Interviewer: The target is cytochrome b-c1 complex subunit 7 from Bemisia tabaci.

Target sequence: MSVAYGRAFGRAPKFSHSLRKWAWSISGFKEYGLYHDDALHVDPIVEKALTRIPEDVRNARNHRIIRATQLSLMQRILPKEEWTTFEDDQKNRYLWKAIHDVVKEIDEENHWDKKY

Starting minibinder: MSEKELIFLVKKFVKYALKAEKYKKKLFELLKDPDSGASEEELQDLFNQFIYYQRKSVEFFSKVMN

Folding the sequences together gives this model.
Amino acid sequence: MSVAYGRAFGRAPKFSHSLRKWAWSISGFKEYGLYHDDALHVDPIVEKALTRIPEDVRNARNHRIIRATQLSLMQRILPKEEWTTFEDDQKNRYLWKAIHDVVKEIDEENHWDKKY
Amino acid sequence: MSEKELIFLVKKFVKYALKAEKYKKKLFELLKDPDSGASEEELQDLFNQFIYYQRKSVEFFSKVMN
């Protein structure tokens, strides 16, 4: 999953804006104040990418995840004014480039290893 | 063609999201009840199932969004 996501960086999305906005609306992330990138499984690629983003971005991510976890355990959601919008998510793909770069490094290492 | 693929991806996302919610609810019910008698191993297994299905649901959601 993280490899495919990293390779999609800079490419046009597969589905239309309206379809993706609808999918966002039913996802359940907005009620917990989460972005798409907050929900990514932390595999080795994501783990490395997390070391490459600014500390304040990483700290904000941690806060959103902790808050979402607490809300989930309490079986509550945020007030509507605090919900993340589809547009907020689109502007806050804070891991996408870092994941792309890590994938690119792995691809380059594999090419070099095969050559030698 | 794209409509069929979208429907497939959304159905998978919802399926795994509902499974994740099922295990989360079970875990929460046991944690709320001090008399439940749930072992640490049983709680860990429920948590692992929750995480597994949550990961699967996000994989399909990400395919829709990207």
């Amino acid at each position: 999953m993280s490899v495919a996501y990293g390779r999609a960086f800079g490419r046009a999305p597969k589905f239309s804006h309206s379809l993706r906005k609808w999918a966002w609306s039913i996802s359940g992330f907005k009620e917990y104040g989460l972005y798409h990138d907050d929900a990514l499984h932390v595999d080795p690629i994501v783990e490395k990418a997390l070391t490459r983003i600014p500390e304040d971005v990483r700290n904000a991510r941690n806060h959103r995840i902790i808050r979402a976890t607490q809300l989930s355990l309490m079986q509550r959601i945020l007030p509507k004014e605090e919900w993340t919008t589809f547009e907020d998510d689109q502007k806050n793909r804070y891991l996408w480039k870092a994941i792309h770069d890590v994938v690119k490094e792995i691809d380059e290492e594999n090419h070099w290893d095969k050559k030698y | 063609m794209s409509e069929k693929e979208l429907i497939f991806l959304v159905k998978k996302f919802v399926k795994y999201a509902l499974k994740a919610e099922k295990y989360k609810k079970k875990l929460f019910e046991l944690l709320k009840d001090p008399d439940s008698g749930a072992s640490e191993e049983e709680l860990q297994d429920l948590f692992n199932q929750f995480i597994y299905y949550q990961r699967k649901s996000v994989e399909f959601f990400s395919k829709v969004m990207n």

All structures and effects on binding here are computed estimates, not measurements.

The first mutant changes the binder's Glu5 to Ser, Glu59 to Ala and Phe61 to Met. What do the original residues touch?

Designer: Glu5 forms a salt bridge with target Lys14, Glu59 meets target Met1, and Phe61 sits among the target's Ala23, Trp24, Ser27, Phe29 and His36. Predicted affinity falls sharply. No reliable bound arrangement emerges, so the cause is unclear.

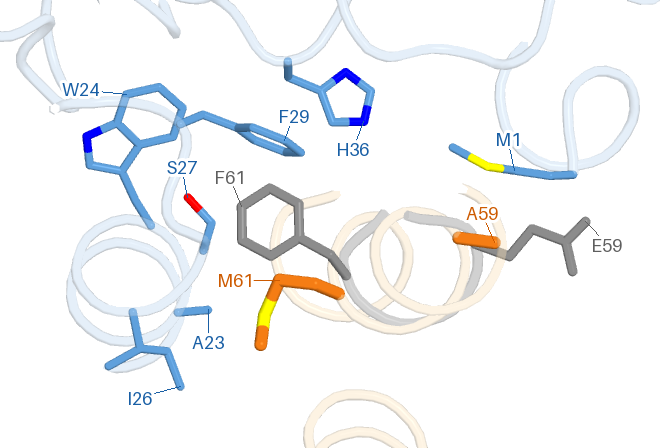
Phe61 to Met and Glu59 to Ala, with old side chains gray, new ones orange, and target residues, including Met1, Trp24 and Phe29, blue. In every panel, a dashed line is a polar contact in that particular model; the text follows the consensus of the predictions, so the two can differ.

Interviewer: What about Val10 to Ile, Phe28 to Leu and Phe61 to Tyr?

Designer: On the binder's first helix, Val10 touches target Trp22 and Phe28 touches target Leu73 and Gln75; Phe61 fills its pocket from the second helix. The set is predicted to be deleterious, and the placement is too uncertain to explain why.

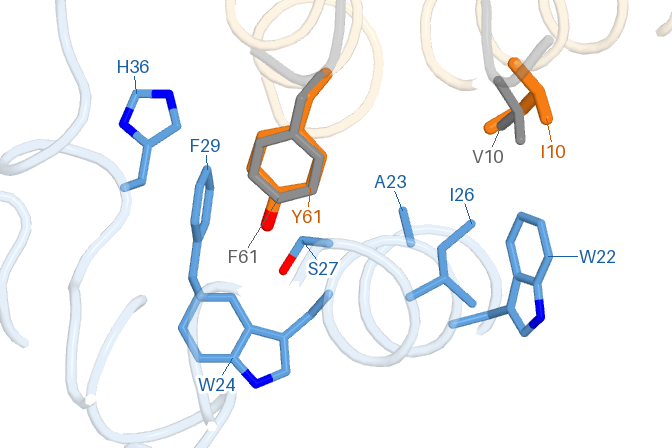
Phe61 to Tyr and Val10 to Ile, near target Trp22, Phe29 and His36.

Interviewer: And Val10 to Tyr, Met65 to Phe and Asn66 to Lys?

Designer: Val10 rests on target Trp22, and Met65 on target Arg20, Trp24 and Phe86. The terminal Asn66 touches target Tyr5 and Trp96 and hydrogen bonds to His36 and Arg93. This mutant is expected to hurt badly. There is no dependable complex to inspect, though two bulkier residues might crowd the interface.

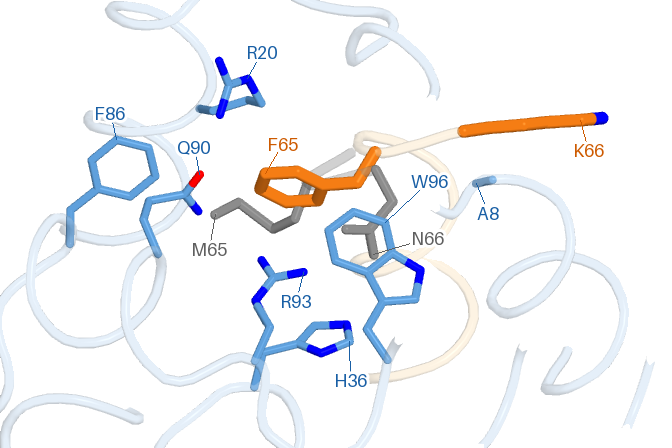
Asn66 to Lys and Met65 to Phe, overlaid on the earlier pose near target Phe86, Arg93 and Trp96.

Interviewer: How about Ser2 to Met, Glu5 to Tyr, Phe13 to Thr and Glu59 to Val?

Designer: Ser2 grazes target Phe15, while the other three meet target Lys14, Ser27 and Met1, respectively. The replacements are predicted to weaken binding. Tyr5 lies against target Phe15 without the salt bridge, and Thr13 makes no lasting contact; either loss could matter.

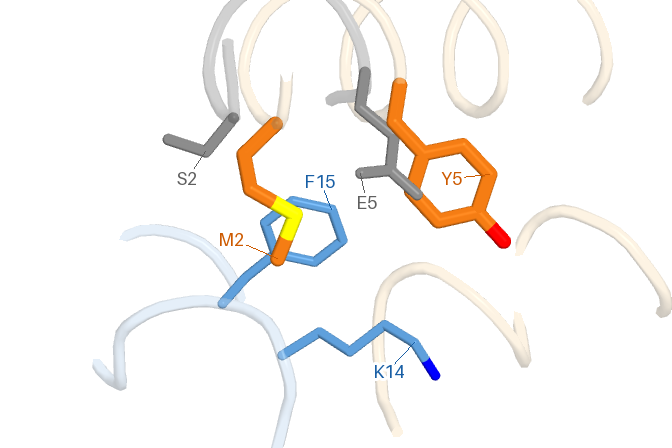
Glu5 to Tyr and Ser2 to Met, beside target Lys14 and Phe15.

Interviewer: What happens with Glu5 to Lys, Leu9 to Ile, Glu59 to Asp and Phe61 to Met?

Designer: The first three originally contact target Lys14, Phe15 and Met1, and Phe61 occupies its pocket. Predicted affinity drops steeply. The binder has no trustworthy placement, but Lys5 could repel the lysine that glutamate attracts.

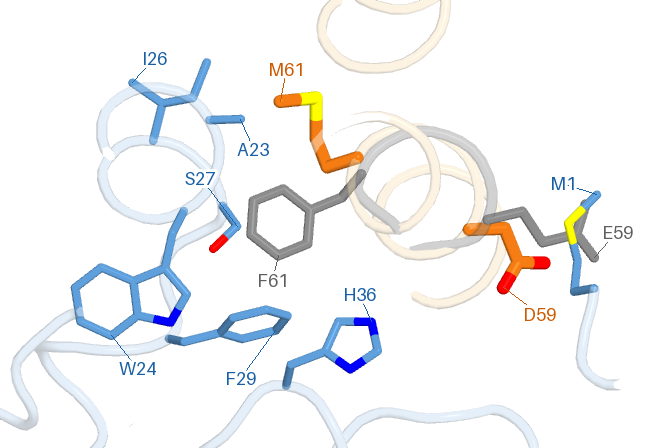
Phe61 to Met and Glu59 to Asp, near target Met1, Trp24 and His36.

Interviewer: And Phe13 to His with Ala17 to Val?

Designer: Phe13 leans on target Ser27, and Ala17 has no regular partner. The pair is expected to hurt, so the starting design remains the running best. His13 only brushes Ser27, Val17 finds no partner, and binder Asn66 loses its bond to target His36, which may account for the decline.

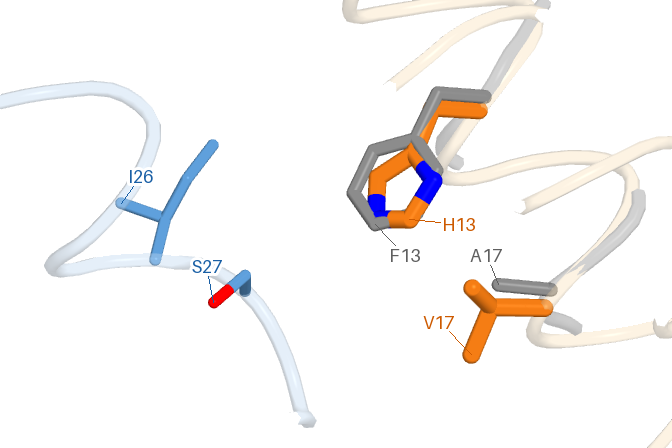
Phe13 to His and Ala17 to Val, beside target Ile26 and Ser27.

Interviewer: What of Leu6 to Met, Leu9 to Val, Ala17 to Val and Val64 to Ile?

Designer: Both leucines contact target Phe15, with Leu6 also reaching Leu19. Ala17 is free, and Val64 skims target Phe15, Arg20 and Ala23. Predicted affinity rises greatly, making this the running best. Ile64, one carbon larger, settles against all three of those residues, while binder Phe13 and Val14 gain contact with target Trp22. Snugger hydrophobic packing is a plausible reason, though no single replacement can claim it.

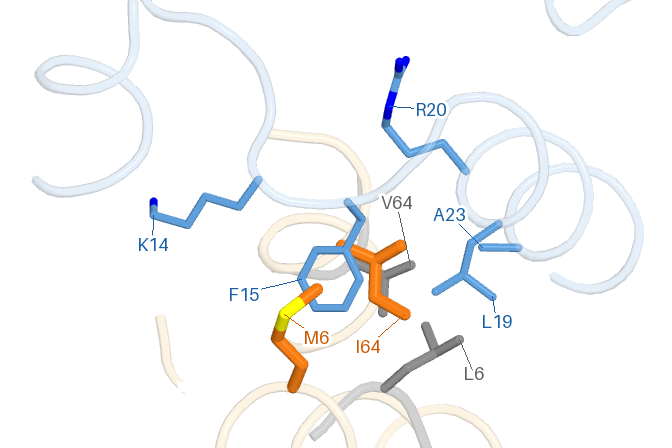
Val64 to Ile and Leu6 to Met, near target Phe15, Arg20 and Ala23.

Interviewer: From there, what do Val9 to Leu, Phe61 to Asn, Lys63 to Ala and Ile64 to Val do?

Designer: Val9 and Ile64 press on target Phe15, Lys63 hardly reaches it, and Phe61 holds its pocket. The combination is predicted to be strongly deleterious. No convincing complex forms, but a small, polar asparagine probably suits that largely aromatic pocket poorly.

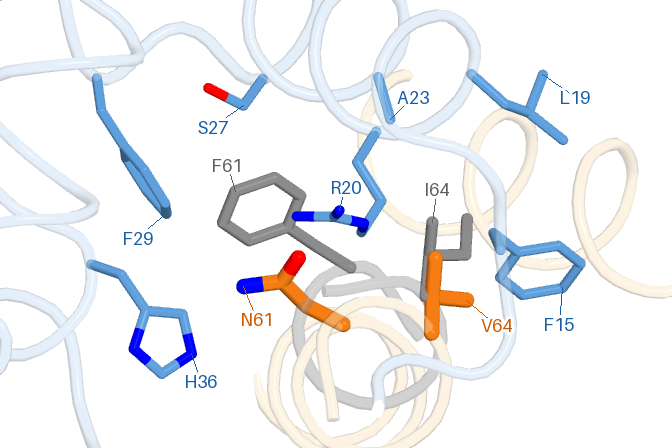
Phe61 to Asn and Ile64 to Val, near target Phe15, Ala23 and Phe29.

Interviewer: And Val58 to Ile with Phe61 to Tyr?

Designer: Val58 touches target Phe29 and Ala39, next to the pocket holding Phe61. Predicted affinity falls. Tyr61 keeps the same neighbours, but Ile58 loses Phe29 and binder Arg55 leaves target His41. The added bulk may shift the second helix.

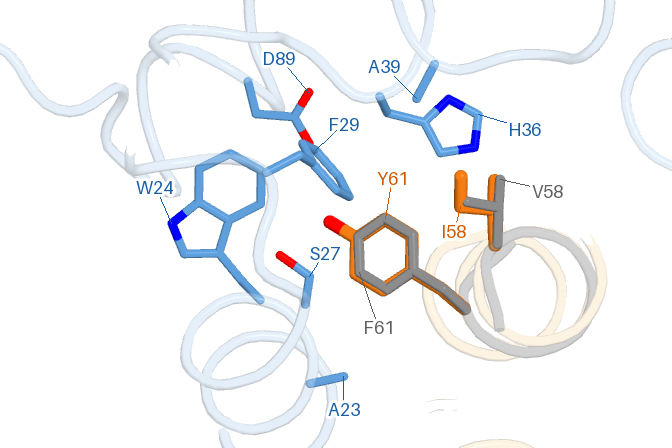
Phe61 to Tyr and Val58 to Ile, near target Phe29, His36 and Ala39.

Interviewer: How do Lys32 to Arg and Phe61 to Leu fare?

Designer: Lys32 lies against target Gln75, and Phe61 has its usual partners, including target Trp24. The pair is predicted to be beneficial and is carried forward. Arg32 hydrogen bonds to Gln75. Leu61 keeps the pocket except for Trp24, which binder Met65 picks up. The new bond, the more compact hydrophobic residue, or both could be responsible.

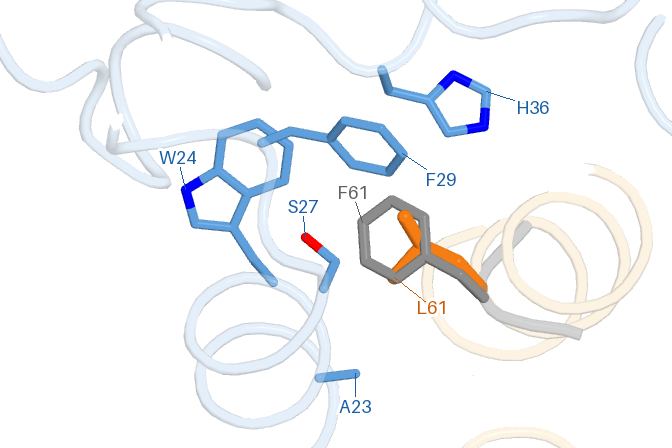
Phe61 to Leu, among target Ala23, Trp24, Ser27, Phe29 and His36.

Interviewer: What about Phe13 to His, Glu59 to Asp and Ile64 to Val?

Designer: Phe13 now covers target Trp22, Ala23, Ile26 and Ser27; Glu59 meets target Met1, and Ile64 target Phe15, Arg20 and Ala23. These changes are predicted to weaken binding greatly. His13 gives up Trp22 but hydrogen bonds to Ser27 and the Ala23 backbone. The shorter Asp59 and Val64 keep their partners, yet binder Leu61 and Ser62 each lose contact, suggesting a more loosely seated second helix.

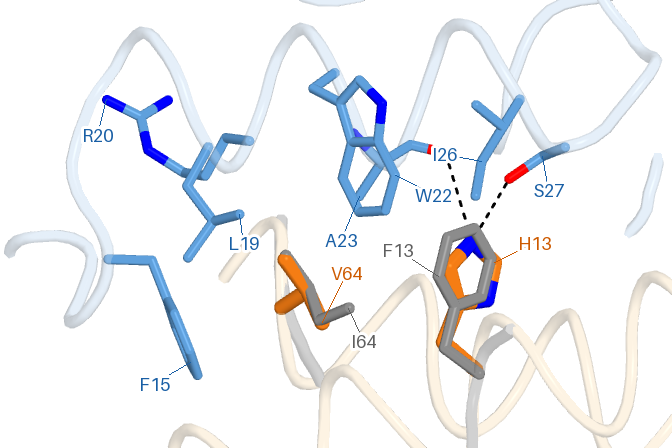
Phe13 to His and Ile64 to Val, near target Phe15, Trp22 and Ser27.

Interviewer: And Glu21 to Lys with Phe28 to Tyr?

Designer: Glu21 has no consistent contact, and Phe28 rests on target Gln75. This mutant is expected to help and becomes the running best. Lys21 hydrogen bonds to the backbone of target Ile26. Tyr28 keeps Gln75 and bonds to both side chain and backbone of target Ser72. Both replacements add hydrogen bond donors, and either may contribute.

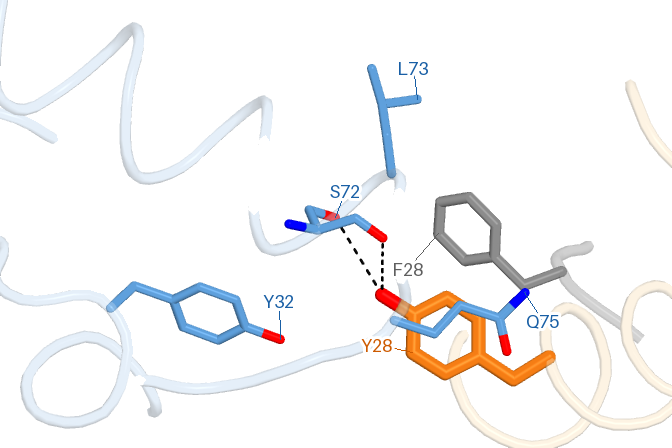
Phe28 to Tyr, beside target Tyr32, Ser72, Leu73 and Gln75.

Interviewer: What follows from Tyr28 to Arg, Glu59 to Arg and Leu61 to Asn?

Designer: Tyr28 makes those bonds, Glu59 currently lacks a stable partner, and Leu61 touches target Ala23, Phe29 and His36. A large fall in affinity is predicted. Arg28 loses the Ser72 bonds, and Arg59 only grazes the target's N-terminus. Asn61 bonds to target Ser27 but leaves Ala23 and Phe29, probably a poor trade for nonpolar packing.

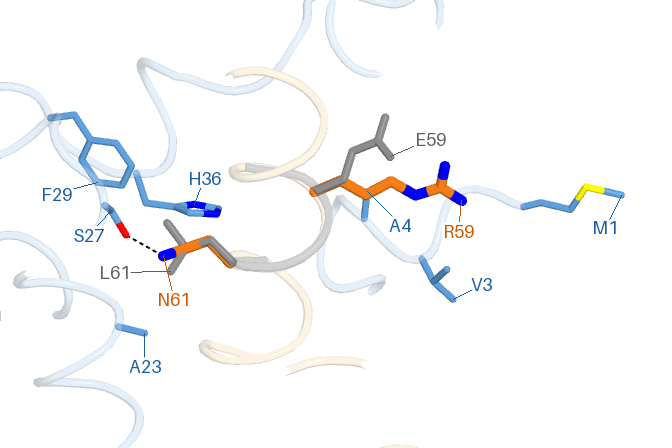
Leu61 to Asn and Glu59 to Arg, near target Met1, Ser27 and Phe29.

Interviewer: How about Val10 to Ile and Arg32 to Gln?

Designer: Val10 now contacts target Phe15, and Arg32 bonds to target Gln75. The pair is predicted to be neutral and is not kept. Gln32 preserves the bond, while Ile10 also reaches target Leu19 and Trp22, without evident net benefit.

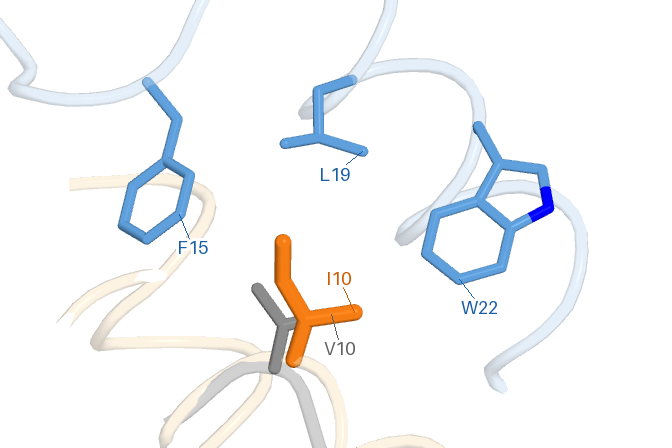
Val10 to Ile, beside target Phe15, Leu19 and Trp22.

Interviewer: And Val10 to Ile with Arg32 to Lys, Lys63 to Glu and Asn66 to Gln?

Designer: Val10 and Arg32 sit as before, Lys63 brushes target Phe15, and Asn66 bonds to target Arg93 and touches Trp96. Predicted affinity is essentially unchanged, so the running best stands. Lys32 and Gln66 lack the old hydrogen bonds, but broader packing by Ile10, and by Gln66 on target Tyr5 and Ala8, may compensate.

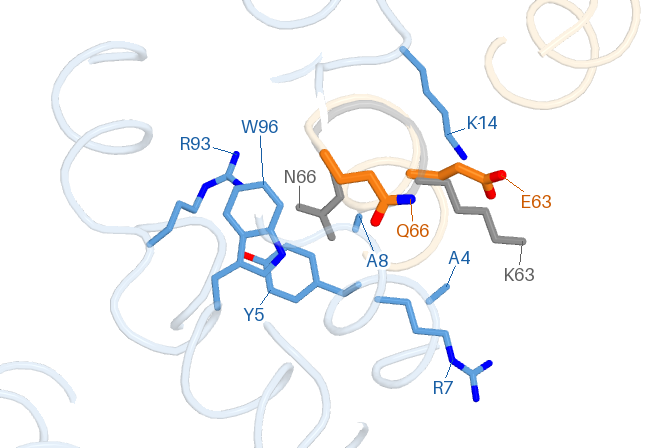
Asn66 to Gln and Lys63 to Glu, near target Tyr5, Ala8, Arg93 and Trp96.

Interviewer: What of Phe13 to His, Gln54 to Phe and Lys63 to Ile?

Designer: Phe13 lies on target Trp22, Ala23 and Ile26, Gln54 has no settled contact, and Lys63 skims target Phe15. The set is predicted to strengthen binding and is kept. His13 again bonds to target Ser27 and the Ala23 backbone, Phe54 reaches target Phe29 and Ala39, and Ile63 meets target Met1. Since His13 also appears in two unfavorable mutants, the new hydrophobic contacts may matter more, although nothing isolates them.

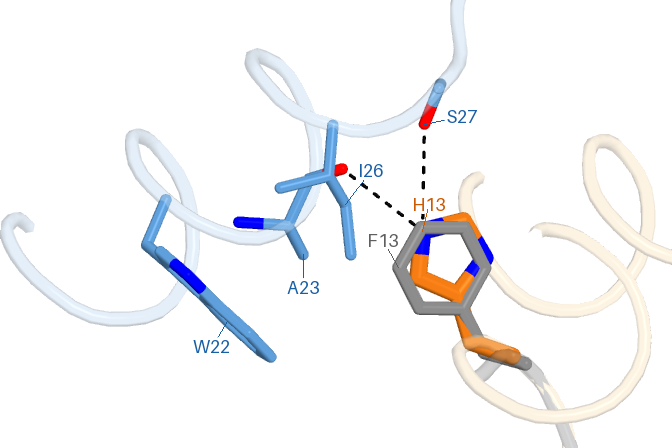
Phe13 to His, among target Trp22, Ala23, Ile26 and Ser27.

Interviewer: Which design is best overall?

Designer: That one, with a confidently modelled interface and predicted binding far stronger than at the start. It carries Met6, Val9, His13, Val17, Lys21, Tyr28, Arg32, Phe54, Leu61, Ile63 and Ile64, although Val9 and Lys21 no longer show firm contacts.

Final sequence: MSEKEMIFVVKKHVKYVLKAKKYKKKLYELLRDPDSGASEEELQDLFNQFIYYFRKSVEFLSIIMN

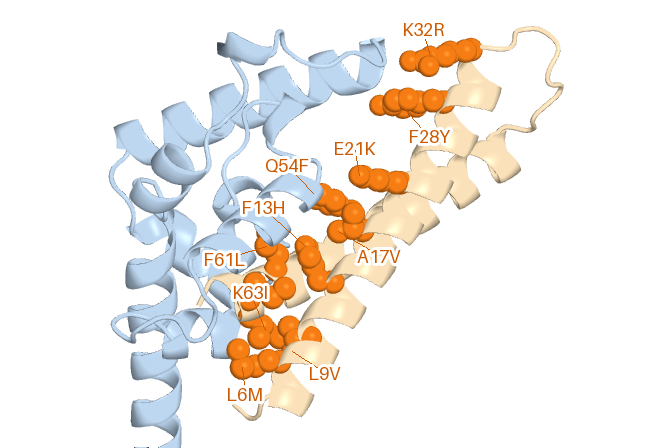
The whole final complex, with the target pale blue, the binder pale orange and side chains that differ from the start as orange spheres.

Interviewer: So what does this target want from a binder?

Designer: The predictions favor a closely fitted hydrophobic centre. On the second helix, that means Leu61 among target Ala23, Trp24, Phe29 and His36, Ile64 against target Phe15, Arg20 and Ala23, and Phe54 and Val58 around target Ala39. On the first, nonpolar residues at 6, 10, 14 and 17 cover target Phe15, Trp22 and Ile26.

They also favor hydrogen bonds around that centre: Tyr28 to target Ser72, Arg or Gln at 32 to target Gln75, and Asn66 to target Arg93. Position 13 takes Phe or, in some combinations, His.

They disfavor mutants with Asn, Met or Tyr at 61, a return to Val at 64, or replacements of Glu5 or Glu59. Every mutant changes several residues, so these preferences are inferred from combinations.